User: The target is a putative phage metallopeptidase domain-containing protein from the Patescibacteria group.

Target sequence: MQKYIKNHKRGRGIVWEVAPDVKKRLSHLVTSLDISWVKPTRVFCLRSFNAKTHAIARIWGLGKIWQGVLQVEAAYIVEVISEKYDKLPEVEKDKVILHEITHIPRNFSGALAPHIRRGPRNFHRKLEVLVAQYFRSLK

Starting minibinder: MTDEELDELLDKLVPPDRKEEVKKALKTAKALSIEHAKNSGHPLTEKEADLNMLVGIAATAKAHGTDIDDYANQ

Here is the predicted structure of the unmutated complex.
Amino acid sequence: MQKYIKNHKRGRGIVWEVAPDVKKRLSHLVTSLDISWVKPTRVFCLRSFNAKTHAIARIWGLGKIWQGVLQVEAAYIVEVISEKYDKLPEVEKDKVILHEITHIPRNFSGALAPHIRRGPRNFHRKLEVLVAQYFRSLK
Amino acid sequence: MTDEELDELLDKLVPPDRKEEVKKALKTAKALSIEHAKNSGHPLTEKEADLNMLVGIAATAKAHGTDIDDYANQ
């Protein structure tokens, strides 16, 4: 599977691969910030190439239809867009992944929390405080 | 996602004796999810449907003792 398409090749479809670096980062953040409701073993991490989106990363949940038909528990995928995510400084990568984690509801149901606009909710204010605490702890 | 790509993933991630059952379940769940999204007024793109299927495959593999993160690191 190609991880990178050279500049002279255009029109290629979306390519994805497993992203162990993103998984390591997500697991570290969940542990460091004591985000106890997120189960890292049920959050899979992918990297995509040539995605047509303005997002740097996205999260996908395994809805109830899938859970019921497949007879599996809830799970999520965090997808990073290689062309936008890979070049970020480490602090910005942390912020991106933490933002995606905020979409995972406390019941870890496979659904996604409502889209965040401008007015923060109590949960998102709590996460902002946790993020600030985390970055203060990095000496 | 093509049927050949799906077969390749399932061959790697799901026990051989469960492959056809899992494949059928994945296709059923995809079809139901597409219909549900359409009826809710928020139809899925092909990429969204494929990513949902990938979450389903990853979750099924995990239930059978295979973590895709470990496999991809090989």
């Amino acid at each position: 599977m190609q991880k990178y398409i050279k500049n002279h090749k255009r029109g290629r479809g979306i390519v994805w691969e497993v992203a162990p670096d993103v998984k390591k980062r997500l697991s570290h953040l969940v542990t460091s910030l004591d985000i106890s409701w997120v189960k890292p073993t049920r959050v899979f991490c992918l990297r995509s190439f040539n995605a047509k989106t303005h997002a740097i990363a996205r999260i996908w949940g395994l809805g109830k239809i899938w859970q019921g038909v497949l007879q599996v528990e809830a799970a999520y995928i965090v997808e990073v867009i290689s062309e936008k995510y890979d070049k970020l400084p480490e602090v910005e990568k942390d912020k991106v992944i933490l933002h995606e984690i905020t979409h995972i509801p406390r019941n870890f149901s496979g659904a996604l929390a409502p889209h965040i606009r401008r007015g923060p909710r109590n949960f998102h204010r709590k996460l902002e405080v946790l993020v600030a605490q985390y970055f203060r702890s990095l000496k | 996602m093509t049927d050949e790509e799906l077969d390749e993933l399932l061959d790697k991630l799901v026990p051989p004796d469960r492959k056809e059952e899992v494949k059928k379940a994945l296709k059923t769940a995809k079809a139901l999810s597409i219909e549900h999204a359409k009826n809710s007024g928020h139809p899925l793109t092909e990429k969204e449907a494929d990513l949902n299927m990938l979450v389903g495959i990853a979750a099924t593999a995990k239930a059978h003792g295979t973590d895709i993160d470990d496999y991809a690191n090989q």

Expert: Every structure and binding outcome here comes from prediction, not measurement.

User: Where does binder mutation G56W land relative to the start?

Expert: Far below it in predicted binding. Gly56, on helix 3, grazes the target's Leu62 and Leu70. With tryptophan there is no reliable pose, perhaps because its rings cannot fit where glycine sits.

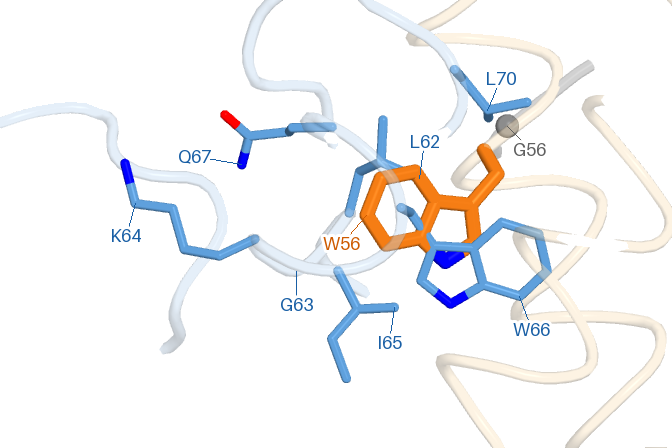
G56W is overlaid on the starting pose near target Leu62, Trp66 and Leu70, with the old residue gray, the new orange and the target blue. In every panel, a dashed line is a polar contact in that particular model; the description keeps to bonds found in a majority of the models.

User: How does Y71L fare against the start?

Expert: Better, by prediction, so it becomes the current lead. Tyr71, on helix 4, has no consistent contact, while leucine brushes the target's Gln2, Tyr4 and Val18. Binder Lys12 also meets target Tyr4, so the smaller side chain may let this edge settle closer.

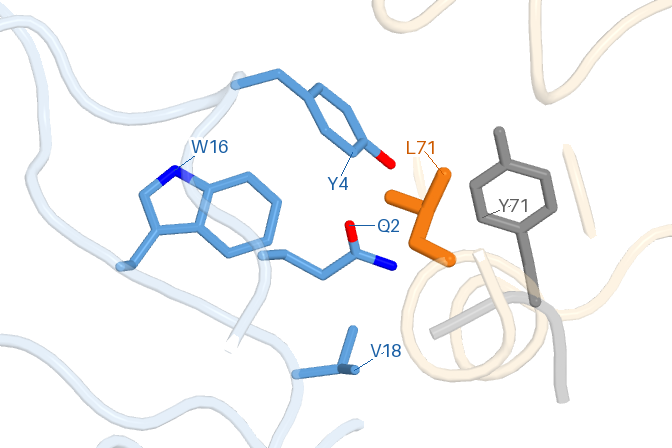
Y71L is shown near target Gln2, Tyr4 and Val18, with the earlier binder overlaid on the new pose.

User: In which direction does A72M push binding?

Expert: Downward, in the model. Ala72, on helix 4, rests against target Pro20. Methionine reaches target Val18 as well, but its length may crowd a spot that a methyl group already fills.

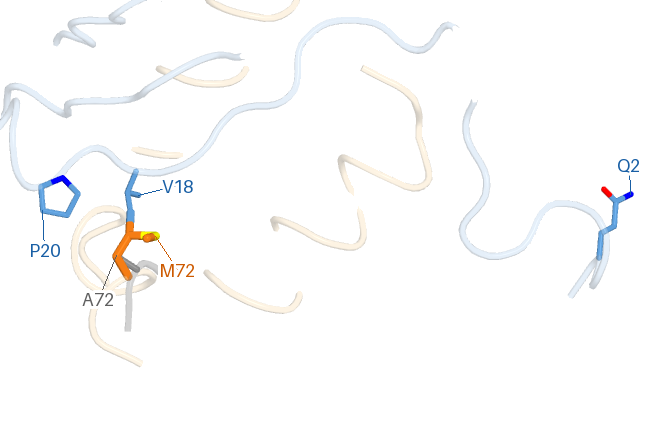
A72M is shown beside target Val18 and Pro20.

User: Does D69F weaken or strengthen the association?

Expert: It is predicted to weaken it greatly. Asp69, on helix 4, lightly touches the target's Val18 and Lys23, and this candidate cannot be placed with confidence. Trading a negative charge near lysine for a bulky ring is a plausible cause.

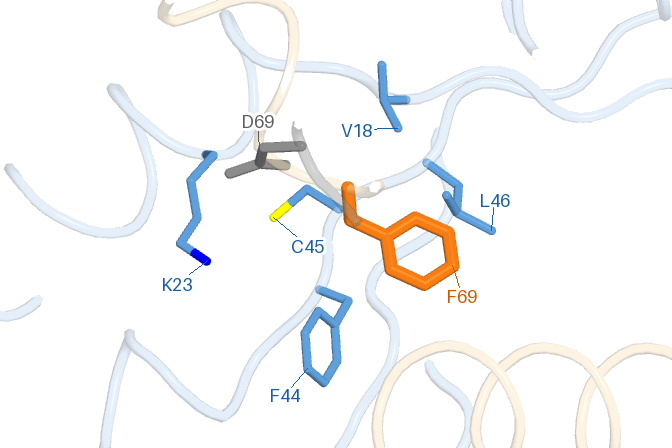
D69F appears with target Val18, Lys23 and Phe44.

User: Does L26Q tend to improve or spoil binding?

Expert: It tends to spoil predicted binding. Both side chains lie against target Leu70 from helix 2, but glutamine's polar amide is probably a poorer partner for that hydrophobic residue.

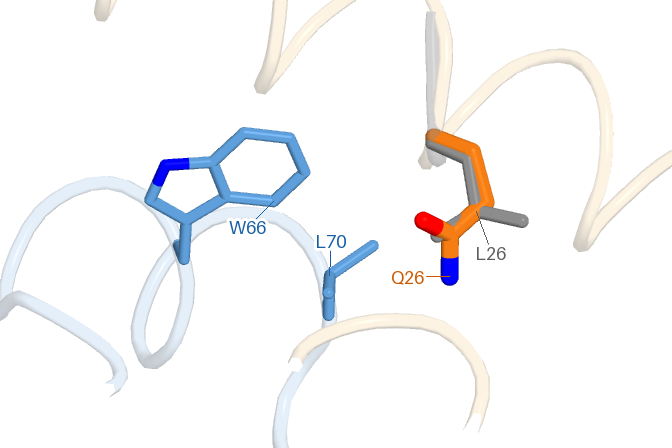
L26Q is drawn with target Trp66 and Leu70.

User: If we introduce L51A, should we expect improvement?

Expert: Yes, improvement is expected, and it joins Y71L in the current lead. Alanine keeps leucine's contact from helix 3 to target Trp60. Elsewhere, binder Lys62 now touches target Thr41 and hydrogen-bonds to its backbone, while binder Asp69 meets target Phe44. Less bulk may let the binder seat better.

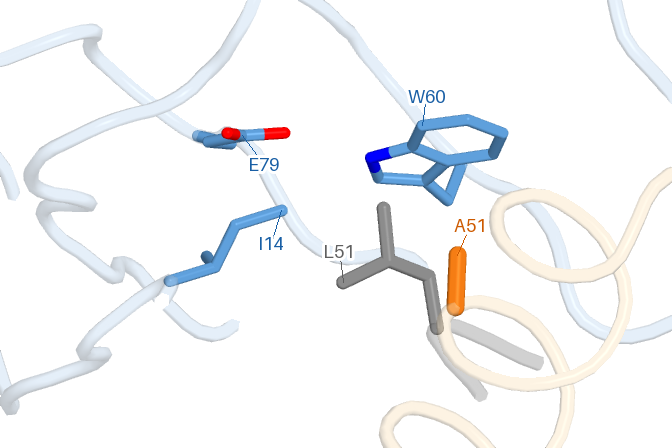
L51A is shown with target Ile14, Trp60 and Glu79.

User: Where does V55I land relative to the current lead?

Expert: On par in the predictions, so valine stays. Val55, on helix 3, nestles among the target's Trp60, Leu62, Ala75, Tyr76 and Ile77, and isoleucine adds target Gly61. Binder Asn52 gains a hydrogen bond to the target backbone while binder Lys62 and Asp69 lose theirs, so the changes may cancel.

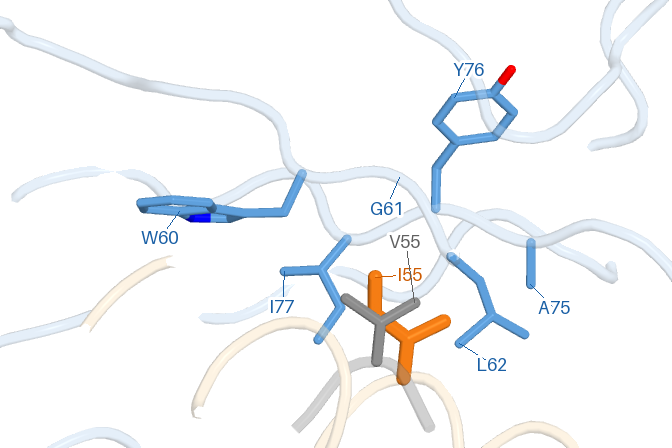
V55I appears among target Trp60, Leu62, Tyr76 and Ile77.

User: How does G56L fare?

Expert: Far worse, as modelled. Glycine's light contacts with the target's Leu62, Trp66 and Leu70 give way to an uncertain pose. Leucine suits these hydrophobic neighbours chemically, so size is the likelier problem.

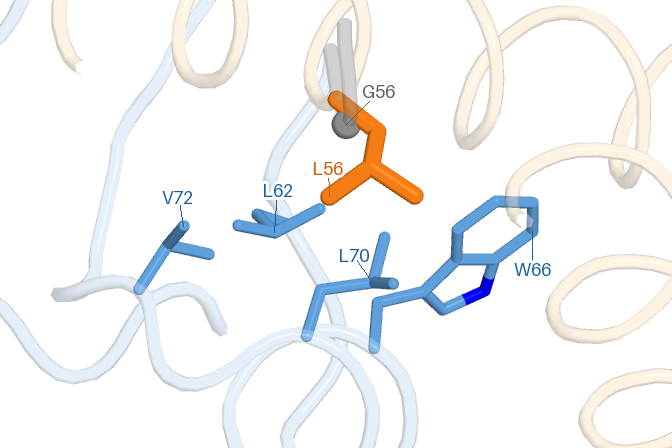
G56L is drawn with target Leu62, Trp66 and Leu70.

User: Which way does K12A push binding?

Expert: Predicted binding stays put, and lysine is kept. In this comparison neither residue holds a consistent target contact from helix 1, so there seems little to lose.

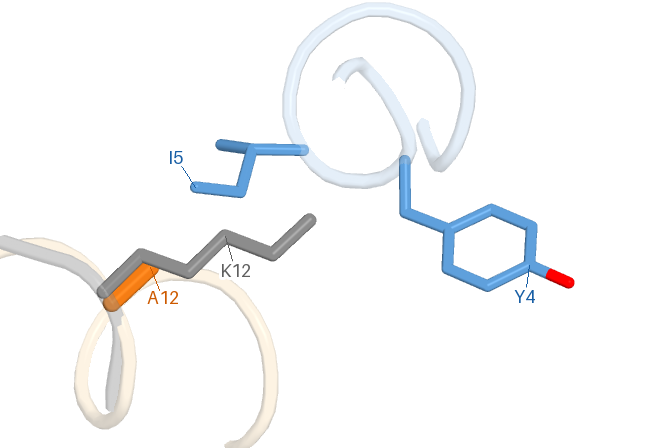
K12A is shown near target Tyr4 and Ile5.

User: Does G56A weaken or strengthen the association?

Expert: Neither, by prediction, so glycine stays. Where glycine skims the target's Leu62, Trp66 and Leu70, alanine rests against Trp66. There is apparently room for a methyl group, though no reward for it.

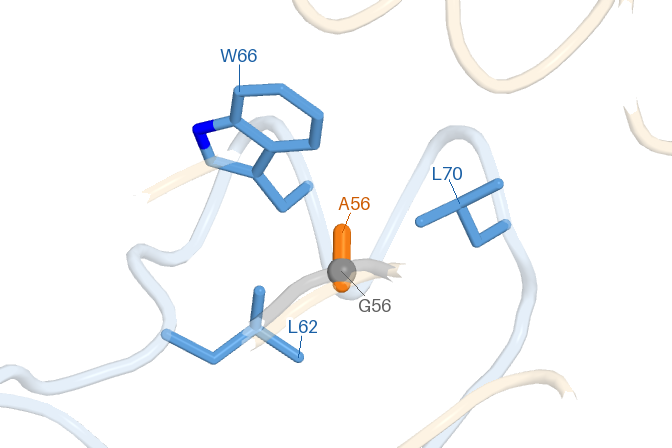
G56A appears beside target Leu62, Trp66 and Leu70.

User: Does E46W improve or spoil binding?

Expert: It seems to do neither in the model and is not kept. Neither glutamate nor tryptophan engages the target steadily from this helix 3 position, so the added hydrophobic surface probably goes unused.

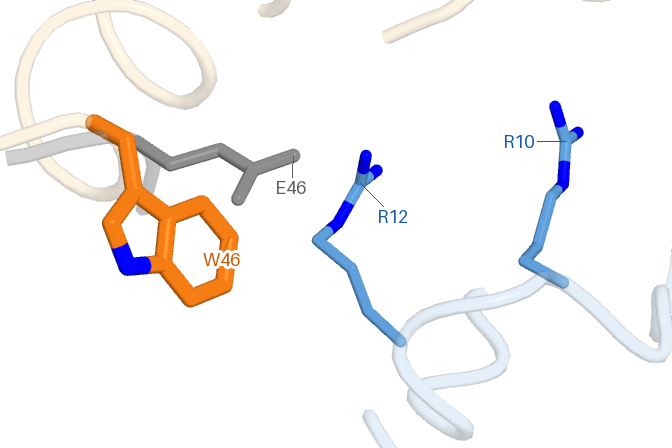
E46W is drawn with target Arg10 and Arg12.

User: Should we expect A29W to improve the binder?

Expert: No, expect a steep decline. Ala29, on helix 2, sits against the target's Trp66 and Val69. Tryptophan leaves no dependable pose, suggesting that the helices approach too closely to admit a large ring.

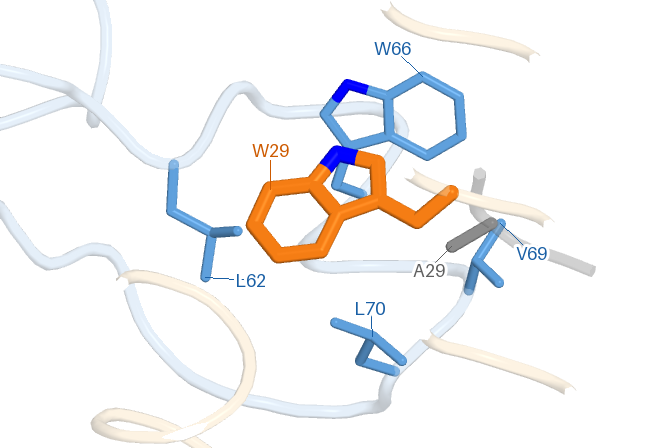
A29W is shown with target Trp66, Val69 and Leu70.

User: Where does K12M land?

Expert: Level with the current lead in predicted binding, so it is not adopted. Lysine has no stable partner here, and methionine only grazes target Met1, probably too lightly to matter.

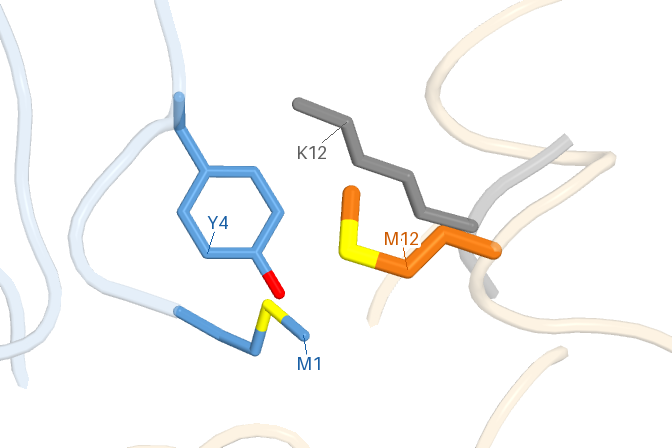
K12M appears near target Met1 and Tyr4.

User: How does G56H fare?

Expert: Far worse, by prediction. Glycine fits beside the target's Leu62, Trp66 and Leu70, but histidine yields no trustworthy pose. With tryptophan and leucine also disfavored and alanine tolerated, a size limit is the simplest reading.

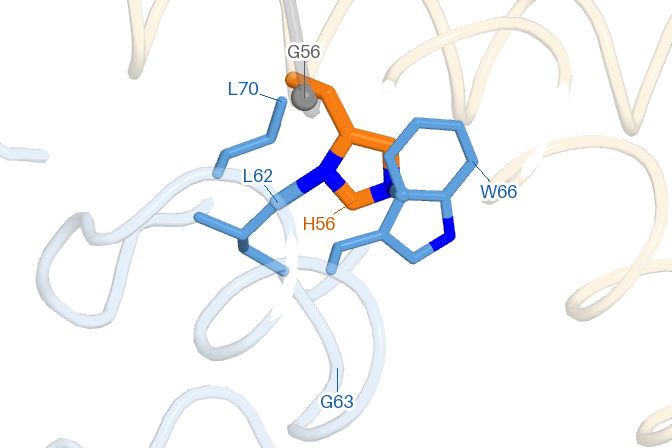
G56H is drawn with target Leu62, Trp66 and Leu70.

User: In which direction does M53W push binding?

Expert: Sharply downward, as computed. Both residues contact target Trp66 from helix 3, so the contacts do not explain the drop. Flexible methionine may adapt to the space better than a rigid ring.

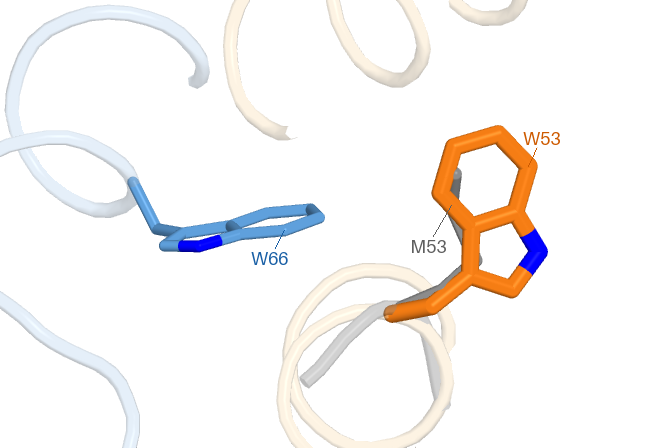
M53W is shown beside target Trp66.

User: Does E46D weaken or strengthen the association?

Expert: It is predicted to do neither, and glutamate stays. Both acids lack a lasting target contact. Binder Lys62 stops resting against target Thr41, at no evident cost.

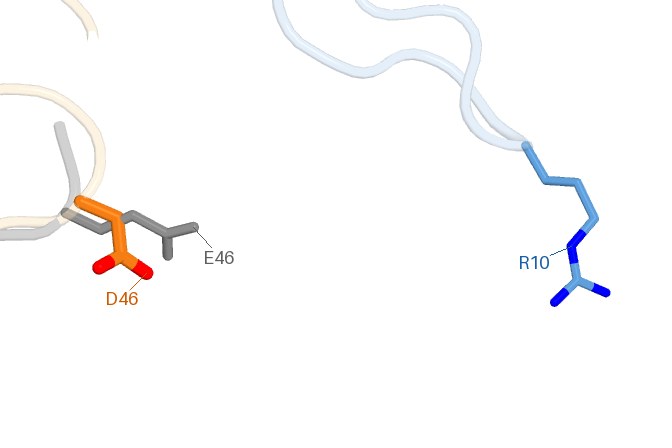
E46D appears with target Arg10.

User: Does D69W tend to improve or spoil binding?

Expert: It spoils predicted binding badly. In the current lead, Asp69 touches target Phe44, forms a salt bridge with target Lys23 and hydrogen-bonds to the backbone of target Cys45. Tryptophan lies against the target's Val18, Phe44 and Leu46 but gives up both polar links. Binder Ile68 also loses target Phe44, and binder Lys62 its hydrogen bond to target Thr41. The new packing apparently cannot replace what aspartate supplies.

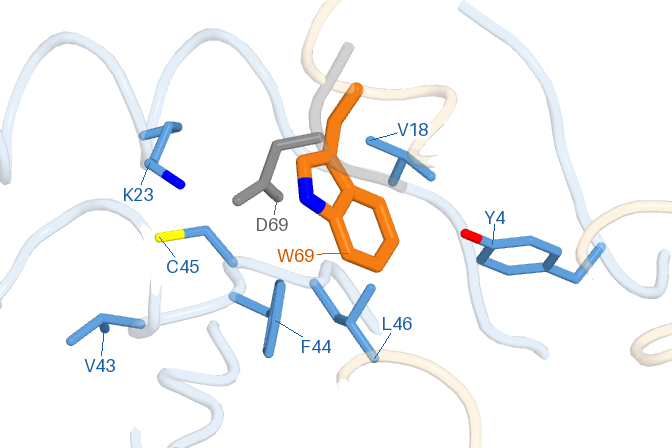
D69W is drawn among target Val18, Lys23, Phe44, Cys45 and Leu46.

User: If we introduce I68V, should we expect improvement?

Expert: No, expect a decline. Both residues meet target Phe44 from helix 4, and the candidate adds contacts from binder Val68 and Leu9 to target Met1. Shorter valine may cover the aromatic ring less well, although the contacts alone do not show this.

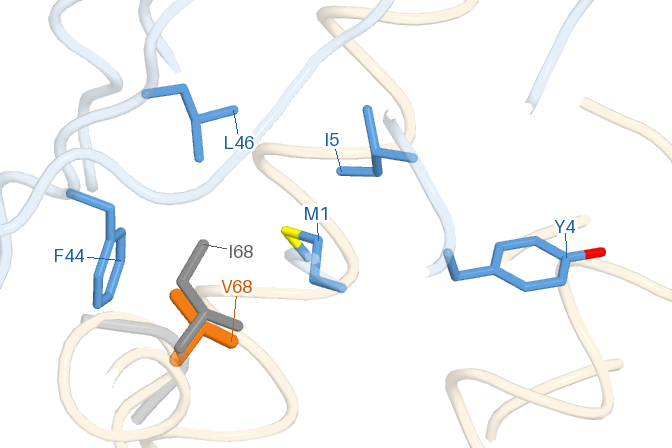
I68V is shown with target Met1 and Phe44.

User: Where does K47E land relative to the current lead?

Expert: Above it in predicted binding, so it is carried forward. Lys47, on helix 3, only brushes target Lys52. Glutamate hydrogen-bonds to that residue's backbone, lies against target Ile14 and forms a salt bridge with target Arg58. Matching this positive patch probably outweighs the lost hydrogen bond between binder Lys62 and target Thr41.

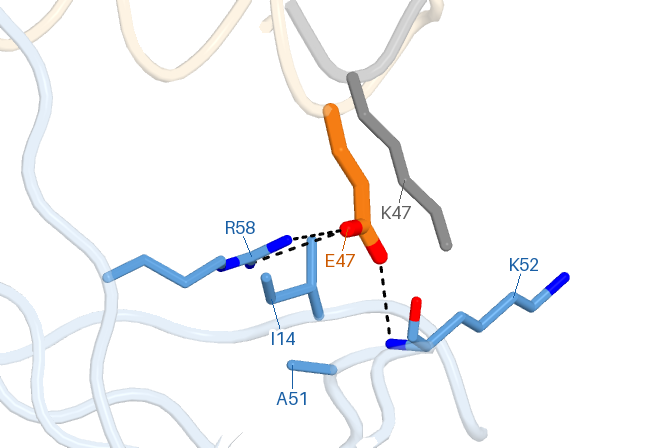
K47E appears with target Ile14, Lys52 and Arg58.

User: Which candidate is best overall?

Expert: K47E+L51A+Y71L, which is predicted to bind far better than the start and has a confidently modelled interface.

Its sequence: MTDEELDELLDKLVPPDRKEEVKKALKTAKALSIEHAKNSGHPLTEEEADANMLVGIAATAKAHGTDIDDLANQ

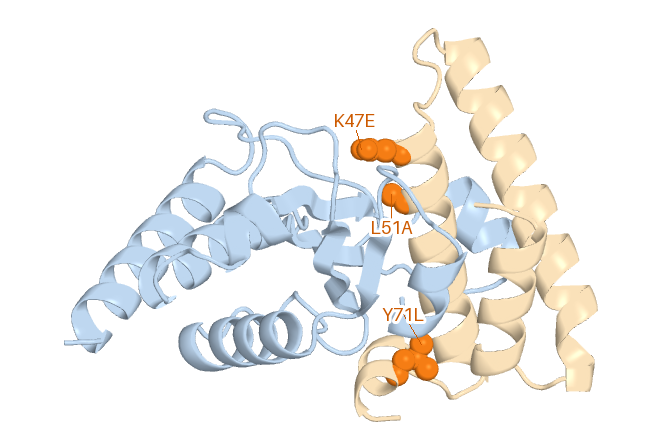
The final complex shows the target in pale blue and the binder in pale orange, with the side chains of K47E+L51A+Y71L as orange spheres.

User: What does this target want from a binder?

Expert: The predictions favor a closely fitted hydrophobic face with acids at its edges. On helix 2, hydrophobic Leu26 and small Ala29 cover the target's Trp66, Val69 and Leu70. On helix 3, small Ala51 suits target Trp60, flexible Met53 meets target Trp66, and valine or isoleucine at 55 fills the patch around target Leu62 and Ile77. On helix 4, they favor isoleucine at 68 against target Phe44, leucine over tyrosine at 71, and alanine at 72 beside target Pro20. The binder's Glu47 and Asp69 pair with the target's Arg58 and Lys23 respectively, and each also hydrogen-bonds to its backbone.

They argue against bulk at binder positions 29, 56 and 72, aromatic replacements at 53 and 69, glutamine at 26 and shortening Ile68. Position 56 does best as glycine or alanine, while the mutations tried at 12 and 46 make little predicted difference.